Reshaping a nanobody against a MaoC-like protein

An arginine juts from a β-strand of the target, a MaoC-like domain-containing protein from Pseudomonadota, placing a positive charge in a binding site built mostly of strands. The binder is a nanobody. All structures here are computed predictions, and each outcome is calculated from the modelled interface rather than measured.

Target sequence: MPCIQNLTFDEIELGQSAALTRTLSRADIDMFAAMSGDVNPAHMDEEFASSDIFHKFIAHGMWGGALISAVLGTELPGPGTIYLGQSLRFLRPIFLGDTVTVRVTVRGKNGNRHRVELDCELKNQDGNVVIEGTAEVVAPTEKICVERPTLPTVEVRRAETEVKPNSPDDQLPEAWQREGA

Starting nanobody: QVQLQESGGGLVQAGGSLTLSCAVSGLTNSIDMAGWFRQAPGKEREFVAAILWASGKTYYTDSVKGRFTISRDNAKNTVFLQMNSLKPEDTAVYYCAAEVAEPTVRSAGSSQYNYWGQGTQVTVSS

This is the structural model for those sequences.
Amino acid sequence: MPCIQNLTFDEIELGQSAALTRTLSRADIDMFAAMSGDVNPAHMDEEFASSDIFHKFIAHGMWGGALISAVLGTELPGPGTIYLGQSLRFLRPIFLGDTVTVRVTVRGKNGNRHRVELDCELKNQDGNVVIEGTAEVVAPTEKICVERPTLPTVEVRRAETEVKPNSPDDQLPEAWQREGA
Amino acid sequence: QVQLQESGGGLVQAGGSLTLSCAVSGLTNSIDMAGWFRQAPGKEREFVAAILWASGKTYYTDSVKGRFTISRDNAKNTVFLQMNSLKPEDTAVYYCAAEVAEPTVRSAGSSQYNYWGQGTQVTVSS
Repeated sequence: MPCIQNLTFDEIELGQSAALTRTLSRADIDMFAAMSGDVNPAHMDEEFASSDIFHKFIAHGMWGGALISAVLGTELPGPGTIYLGQSLRFLRPIFLGDTVTVRVTVRGKNGNRHRVELDCELKNQDGNVVIEGTAEVVAPTEKICVERPTLPTVEVRRAETEVKPNSPDDQLPEAWQREGA
Repeated sequence: QVQLQESGGGLVQAGGSLTLSCAVSGLTNSIDMAGWFRQAPGKEREFVAAILWASGKTYYTDSVKGRFTISRDNAKNTVFLQMNSLKPEDTAVYYCAAEVAEPTVRSAGSSQYNYWGQGTQVTVSS
């Protein structure tokens, strides 16, 4: 079985990069909204999204940020990396169905604390940069090779709206509404 | 088949300049990243410079910063290395490298650059 293998500070070189590719699905939008609480109608409401100039749902900007985190944690430097900081600039929307390639590239190294600075870039299928930024990490100092975990299967369920008959207890008793003031 | 061909090497006196070029042919996909590496006799190959194709961002090893400039021509699928203020320590075989396909999961000993040129000799005399 292949392992996730890291790169140590000493193995990392300037200009080295790693990348992952992902296609934005409706499930991705729903899962990100569920985990983050971000229900902005630009991502969640078909009528709102179709009325703007893009005619399509768009990703949460931080969904793109999460892909950067995935590359840093699994590819370069990979396991054992400590994420210190991040800047991001959102240049273009990522539409439902777009395929993005996220890439991190080593810009600089500082041996004192094994710090690595990386440029971060997401580009879409048309070659346009949609997100750019930087990351600062502490690179691992020991080789780690662990069995690659499988991604879980996730299902998002929407809350149902119930229609109920009126009940004799539709209101709180007056005693509970009492204020001593 | 993707092929990389370097040119522009040669003999130059210290303080002089050279421009290396690397033509990439046989592409079925776009170039994601291109770079230059060098290897002096008896030494390991070392990174010199790289450029991200989409954004044009550039990266340099410390010993060449301010002296070397990497660039590319999108229309000709060509990458260049302008080398100024050359020093005898810059003497090496210079290799062009490119990453053309989407990256895969890294493994021990793997390189992000999946295509390499044959090298061009640069000799800087004192």

Numbering runs sequentially along each chain, not by an antibody scheme. At the start, the nanobody's Asp32 and Glu99 form salt bridges with that arginine, target Arg103, and Asp32 also pairs with target Lys123. Each step makes one or more swaps in the incumbent, the best design so far, and is judged against it.

The first step, Tyr113Arg in CDR3, is predicted to impair binding severely. The tyrosine only grazes target Gly15, yet the arginine variant cannot be placed reliably on the target. So faint a contact does not explain the loss, though the ring may help support its own loop.

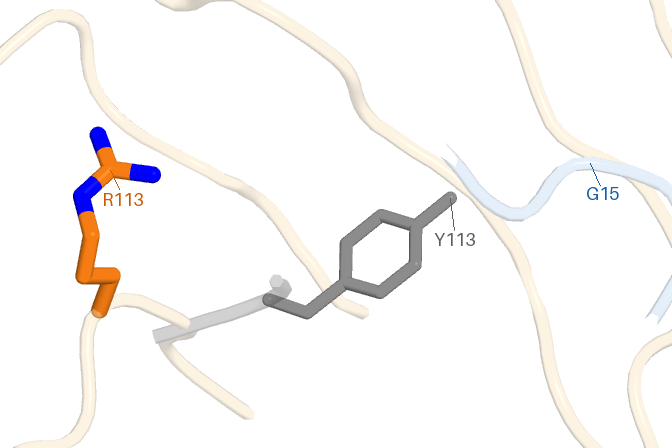
Tyr113Arg is overlaid on the earlier pose near target Gly15, with the old side chain gray, the new one orange and the target blue. In every panel, a dashed line is a polar contact in that particular model; the text follows the consensus of the predictions, so the two can differ.

Tyr59Lys, in CDR2, brings a large predicted loss of binding. The tyrosine lies against target Gly15, Thr105, Val106, Arg107 and Asp119, and hydrogen-bonds to Asp119. With lysine, no dependable pose emerges. A flexible, positive chain is probably a poor substitute for a broad ring, especially beside an arginine.

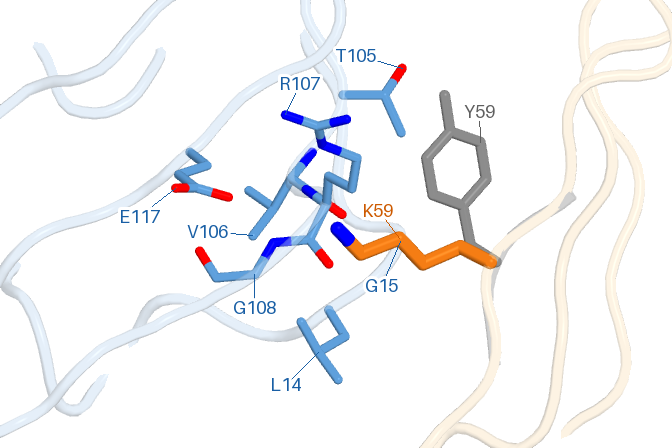
Tyr59Lys is overlaid on the earlier pose among target Gly15, Thr105, Val106 and Arg107.

Thr104Gly, in CDR3, is predicted to improve binding and gives a new incumbent. The threonine has no lasting contact, whereas the glycine forms a backbone-to-backbone hydrogen bond with target Thr21. Its neighbours engage too: Val105 rests on target Glu75, Ser107 hydrogen-bonds to that glutamate, and Arg106 pairs backbones with target Ala19. Glycine allows backbone angles that threonine resists, which may let the loop settle along the target strand.

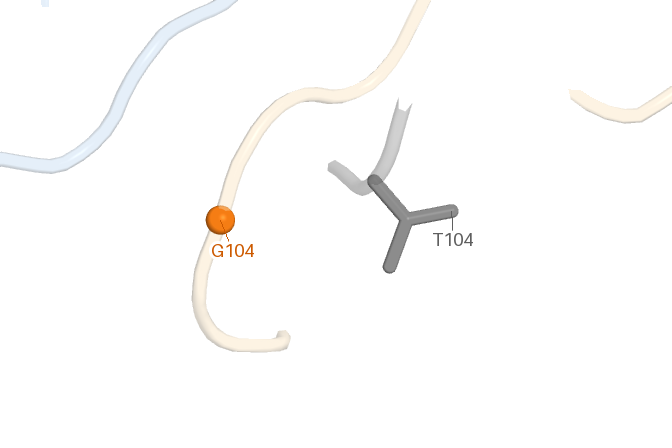
Thr104Gly is shown with the old binder overlaid on the new pose.

Together, Lys57Tyr in CDR2 and Arg106Ile in CDR3 are predicted to impair binding greatly. In the incumbent, Lys57 forms a salt bridge with target Glu132. Arg106 leans on target Ala19 and hydrogen-bonds to Thr21, despite lying near the like-charged Arg103. The variant's pose is uncertain, and losing either set of polar interactions could be responsible.

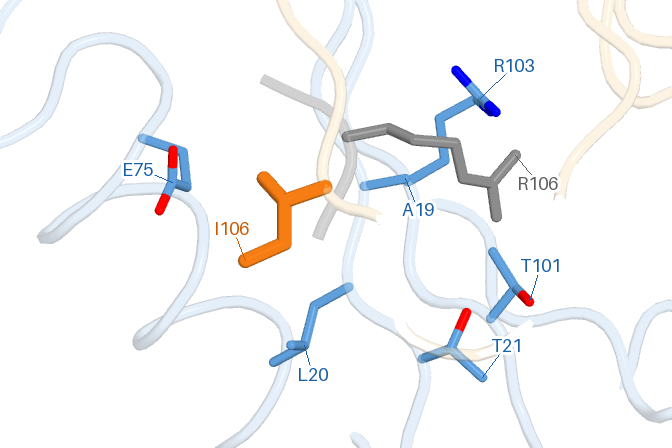
Arg106Ile is shown with target Ala19, Leu20, Thr21, Glu75 and Arg103.

With Leu52Glu and Ala54Pro, both in CDR2, predicted binding falls steeply. Leu52 sits against target Glu121, while Ala54 skims Glu121, Lys123, Gly127 and Val129. The variant finds no convincing placement. The new glutamate may repel target Glu121, and proline may distort the loop, but this step cannot separate the two.

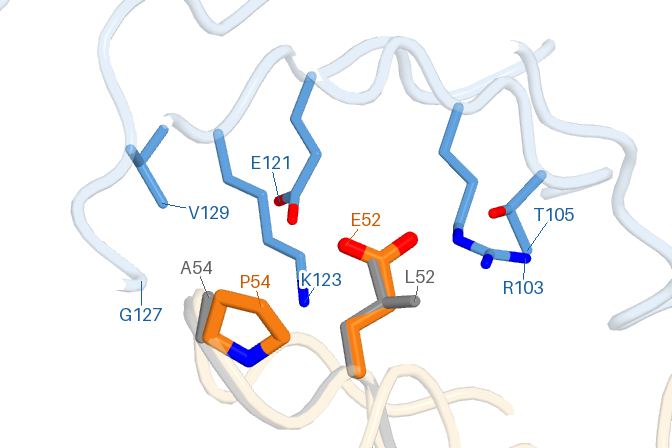
Leu52Glu and Ala54Pro are overlaid on the earlier pose near target Glu121, Lys123, Gly127 and Val129.

Ser110Gly, in CDR3, leaves predicted binding about the same. Neither residue holds a contact with the target, and although binder Ala54 now rests on target Lys123, that brings no clear benefit. The incumbent still carries only Thr104Gly.

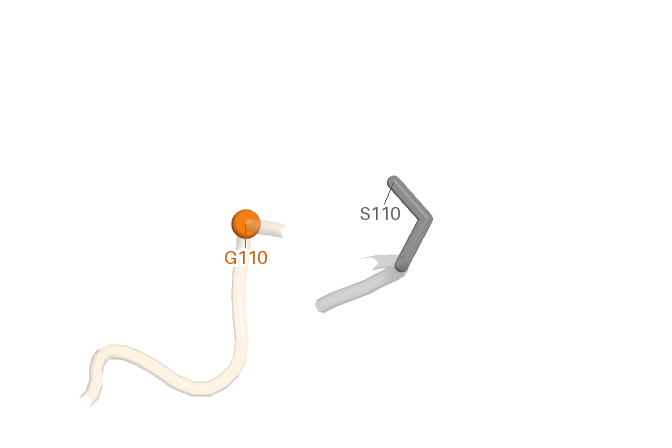
Ser110Gly is shown with the old binder overlaid on the new pose.

Pairing Lys57Asn in CDR2 with Glu99Trp in CDR3 is predicted to impair binding. Their salt bridges, to target Glu132 and Arg103 respectively, give way to glancing contacts: Asn57 with target Arg107 and Asp119, and Trp99 with Arg103. Binder Gly104 also loses its bond to target Thr21, and Val105 leaves target Glu75. New packing by binder Ala54 and Gln112 apparently cannot make up for these losses.

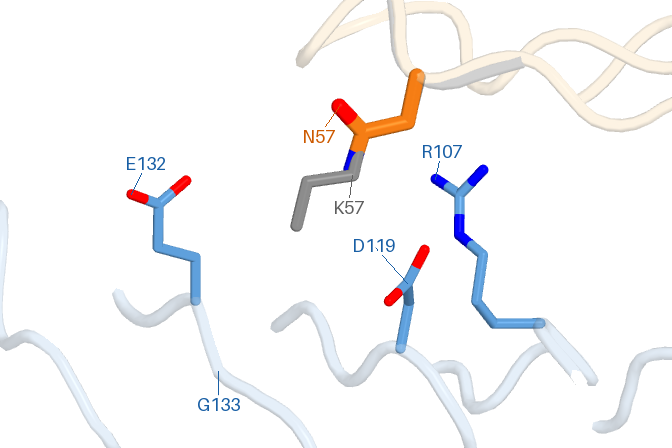
Lys57Asn is shown with target Arg107, Asp119, Glu132 and Gly133.

The next step combines Ser55Lys, Thr58Lys, Glu99Leu and Gly104Ser, and is predicted to impair binding sharply. In the incumbent's CDR2, Ser55 hydrogen-bonds to target Glu121 and the Thr58 backbone to target Arg107. In CDR3, Glu99 pairs with target Arg103 and Gly104 with target Thr21. With all of these altered and no trustworthy pose, no single swap can be blamed.

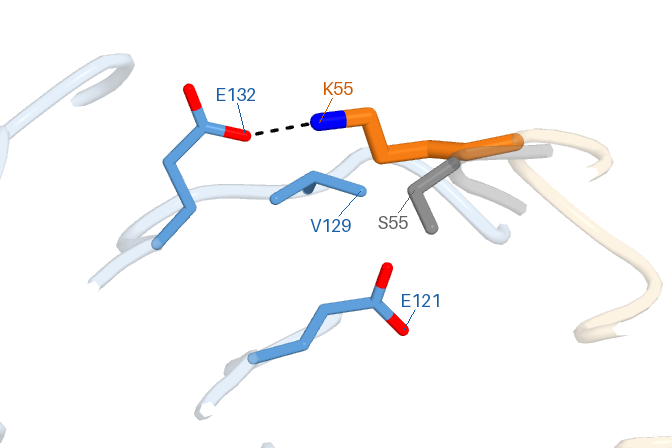
Ser55Lys is shown with target Glu121, Val129 and Glu132.

On its own, Arg106Met in CDR3 is predicted to impair binding. Methionine keeps none of the arginine's contacts with target Ala19 and Thr21. Binder Val105 and Ser107 also let go of target Glu75, and Ala108 of target Leu76. Arginine seems to hold this stretch in place, a service worth more than relief from the like charge of target Arg103.

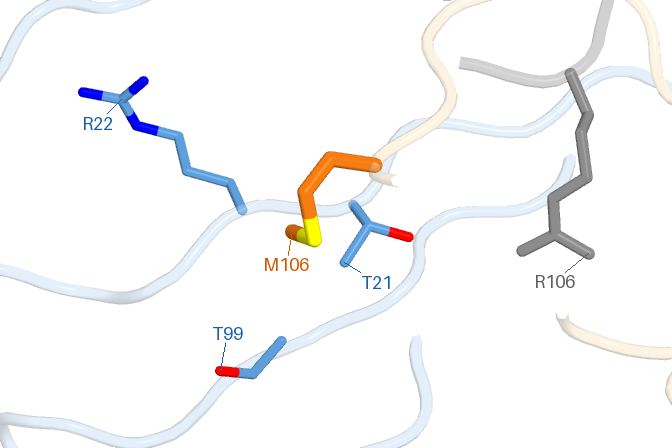
Arg106Met is shown near target Thr21, Arg22 and Thr99, with the old binder overlaid on the new pose.

Ser30Leu in CDR1 and Ser55Asp in CDR2 together weaken predicted binding greatly. Position 30 merely trades a light touch on target Lys123 for one on Gly127. Position 55 gives up its hydrogen bond to target Glu121 and puts a negative charge near Glu121 and Glu132, while binder Gly104 and Val105 lose their contacts. Repulsion is a plausible cause, though the aspartate is not tested alone.

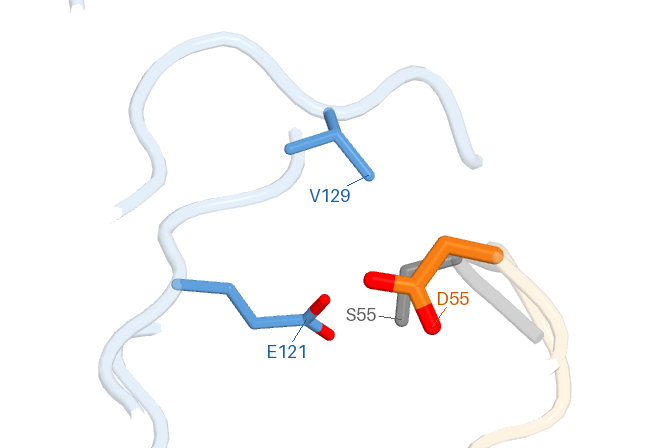
Ser55Asp is shown with target Glu121 and Val129.

Asp32Glu and Met33Ser in CDR1, joined by Glu99Trp and Arg106Tyr in CDR3, are predicted to impair binding severely. All the original residues lie near target Arg103: Asp32 and Glu99 form salt bridges with it, Met33 brushes it, and Arg106 holds nearby Ala19 and Thr21. The variant has no reliable pose, perhaps because so much around that arginine changes at once.

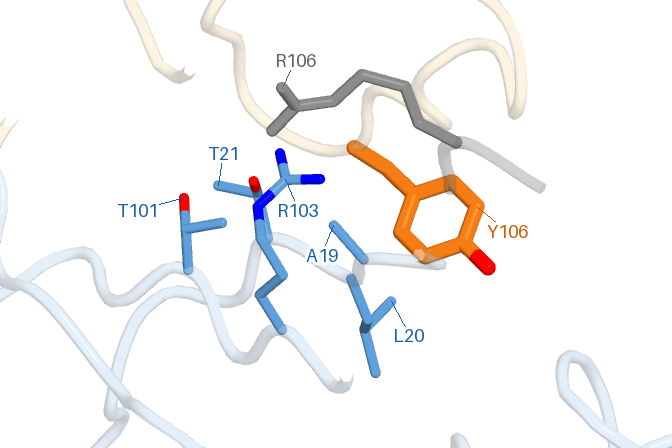
Arg106Tyr is overlaid on the earlier pose near target Ala19, Thr21 and Arg103.

When Lys57Arg, Tyr59Lys, Glu99Gln and Ala108Ile come together, predicted binding drops far below the incumbent's. These CDR2 and CDR3 swaps alter the partners of target Glu132, Asp119, Arg103 and Leu76, respectively, and the resulting complex is too uncertain to read. Tyr59Lys is very damaging alone and may be enough to explain this, so little can be learned about its companions.

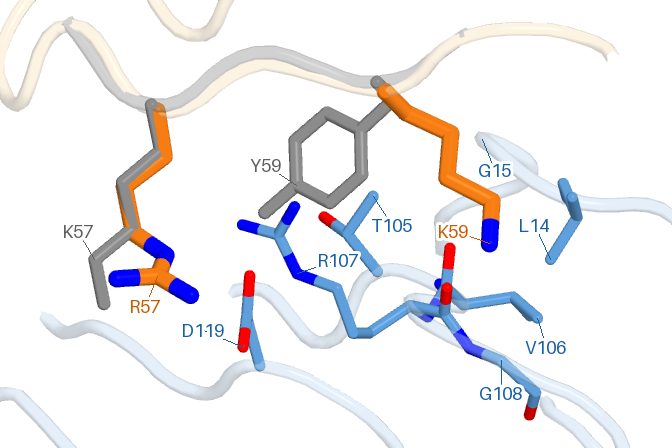
Tyr59Lys and Lys57Arg are overlaid on the earlier pose near target Gly15, Thr105, Arg107 and Asp119.

Ala101Val, Glu102Leu, Val105Thr and Ser110Gly, all in CDR3, are predicted to improve binding, and all join Thr104Gly in the incumbent. Val101 nestles against target Thr21 and Thr101, where alanine had no stable contact. Thr105 exchanges the valine's packing on target Glu75 for backbone hydrogen bonds with Thr21. Leu102, like the glutamate before it, only grazes Thr21, and position 110 now just reaches target Leu7.

Elsewhere, binder Arg106 gains packing on target Leu20, Gly104 rearranges its bond to target Thr21, and Asp32 loses its bridge to target Arg103. A closer fit around Thr21 probably outweighs the losses, but the credit belongs to the group.

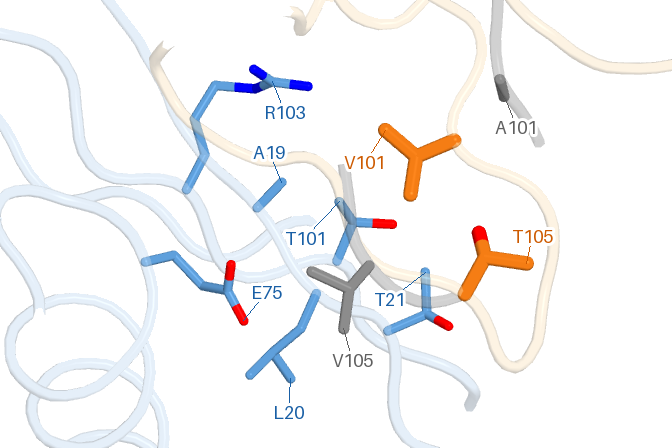
Val105Thr and Ala101Val are shown with target Leu20, Thr21, Glu75 and Thr101.

Asp32Tyr in CDR1 with Ser107Gly in CDR3 is predicted to impair binding heavily. Tyr32 lies against target Lys123 but cannot reproduce the aspartate's salt bridge. Ser107 bonds to the backbone of target Ala19 through both its own backbone and its hydroxyl, whereas glycine holds nothing there. Binder Gly104 and Thr105 also lose their bonds to target Thr21, suggesting that the loop peels away from the strand.

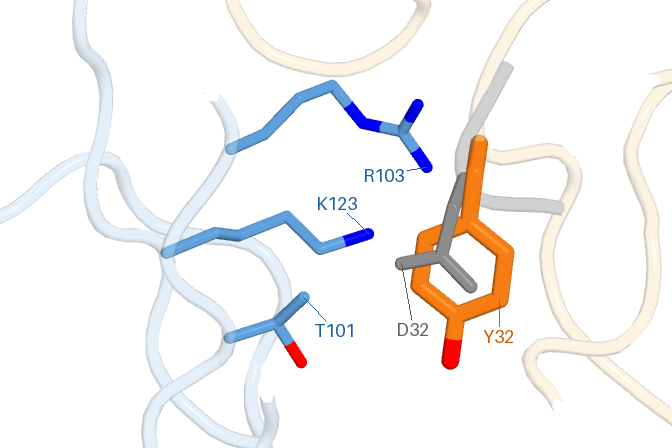
Asp32Tyr is shown with target Thr101, Arg103 and Lys123.

Ala108Arg and Ser111Phe, both in CDR3, are predicted to improve binding and are carried forward. Ala108 only skims target Ser17, Ala18 and Glu75, while the longer arginine hydrogen-bonds to Gln5. Phe111 spreads over target Glu13, Gly15 and Gln16, where serine had no steady partner. Binder Gly109 and Gly110 gain backbone bonds with target Glu75 and Ser17, respectively, as binder Gln112 releases Ser17. Either larger side chain may help by reaching underused surface.

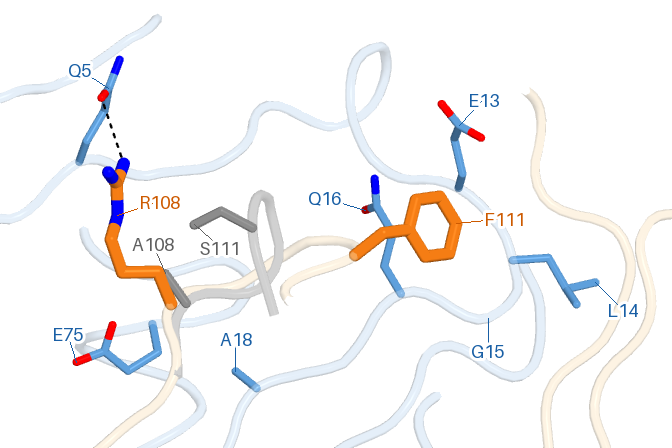
Ala108Arg and Ser111Phe are shown with target Gln5, Glu13, Gly15, Gln16 and Glu75.

This incumbent is the best design overall and is predicted to bind far better than the start. It carries Ala101Val, Glu102Leu, Thr104Gly, Val105Thr, Ala108Arg, Ser110Gly and Ser111Phe, all in CDR3.

Final nanobody: QVQLQESGGGLVQAGGSLTLSCAVSGLTNSIDMAGWFRQAPGKEREFVAAILWASGKTYYTDSVKGRFTISRDNAKNTVFLQMNSLKPEDTAVYYCAAEVVLPGTRSRGGFQYNYWGQGTQVTVSS

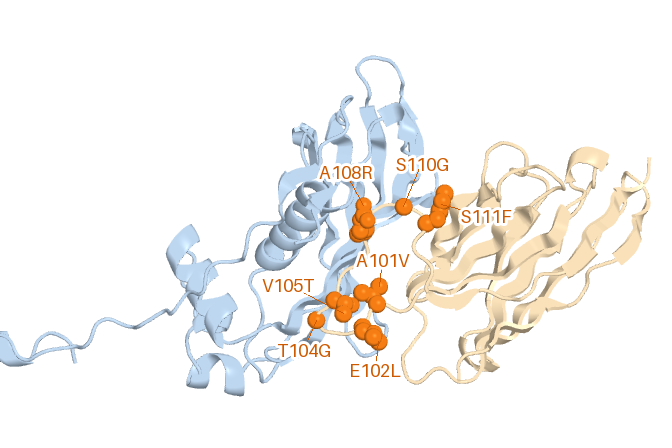
The final complex shows the target in pale blue and the binder in pale orange, with side chains that differ from the start as orange spheres.

Against this target, the predictions favor a CDR3 whose backbone hydrogen-bonds along the strand bearing target Ser17, Ala19 and Thr21. On the binder, single swaps support glycine at 104 and arginine at 106, which in the final model hydrogen-bonds to target Thr74 and forms a salt bridge with Glu75. Grouped swaps suggest a compact hydrophobic side chain at 101, threonine at 105, serine at 107, a long hydrogen-bond donor at 108 and an aromatic ring at 111.

Around that stretch, the predictions favor keeping the binder's Tyr59 and Tyr113 and, less certainly, Asp32 and Glu99 opposite target Lys123 and Arg103, with uncharged Leu52 and Ser55 beside target Glu121. They argue against putting charge of either sign at binder position 55, trading salt bridges for bulk, or replacing those tyrosines with basic residues, even where the ring hardly meets the target.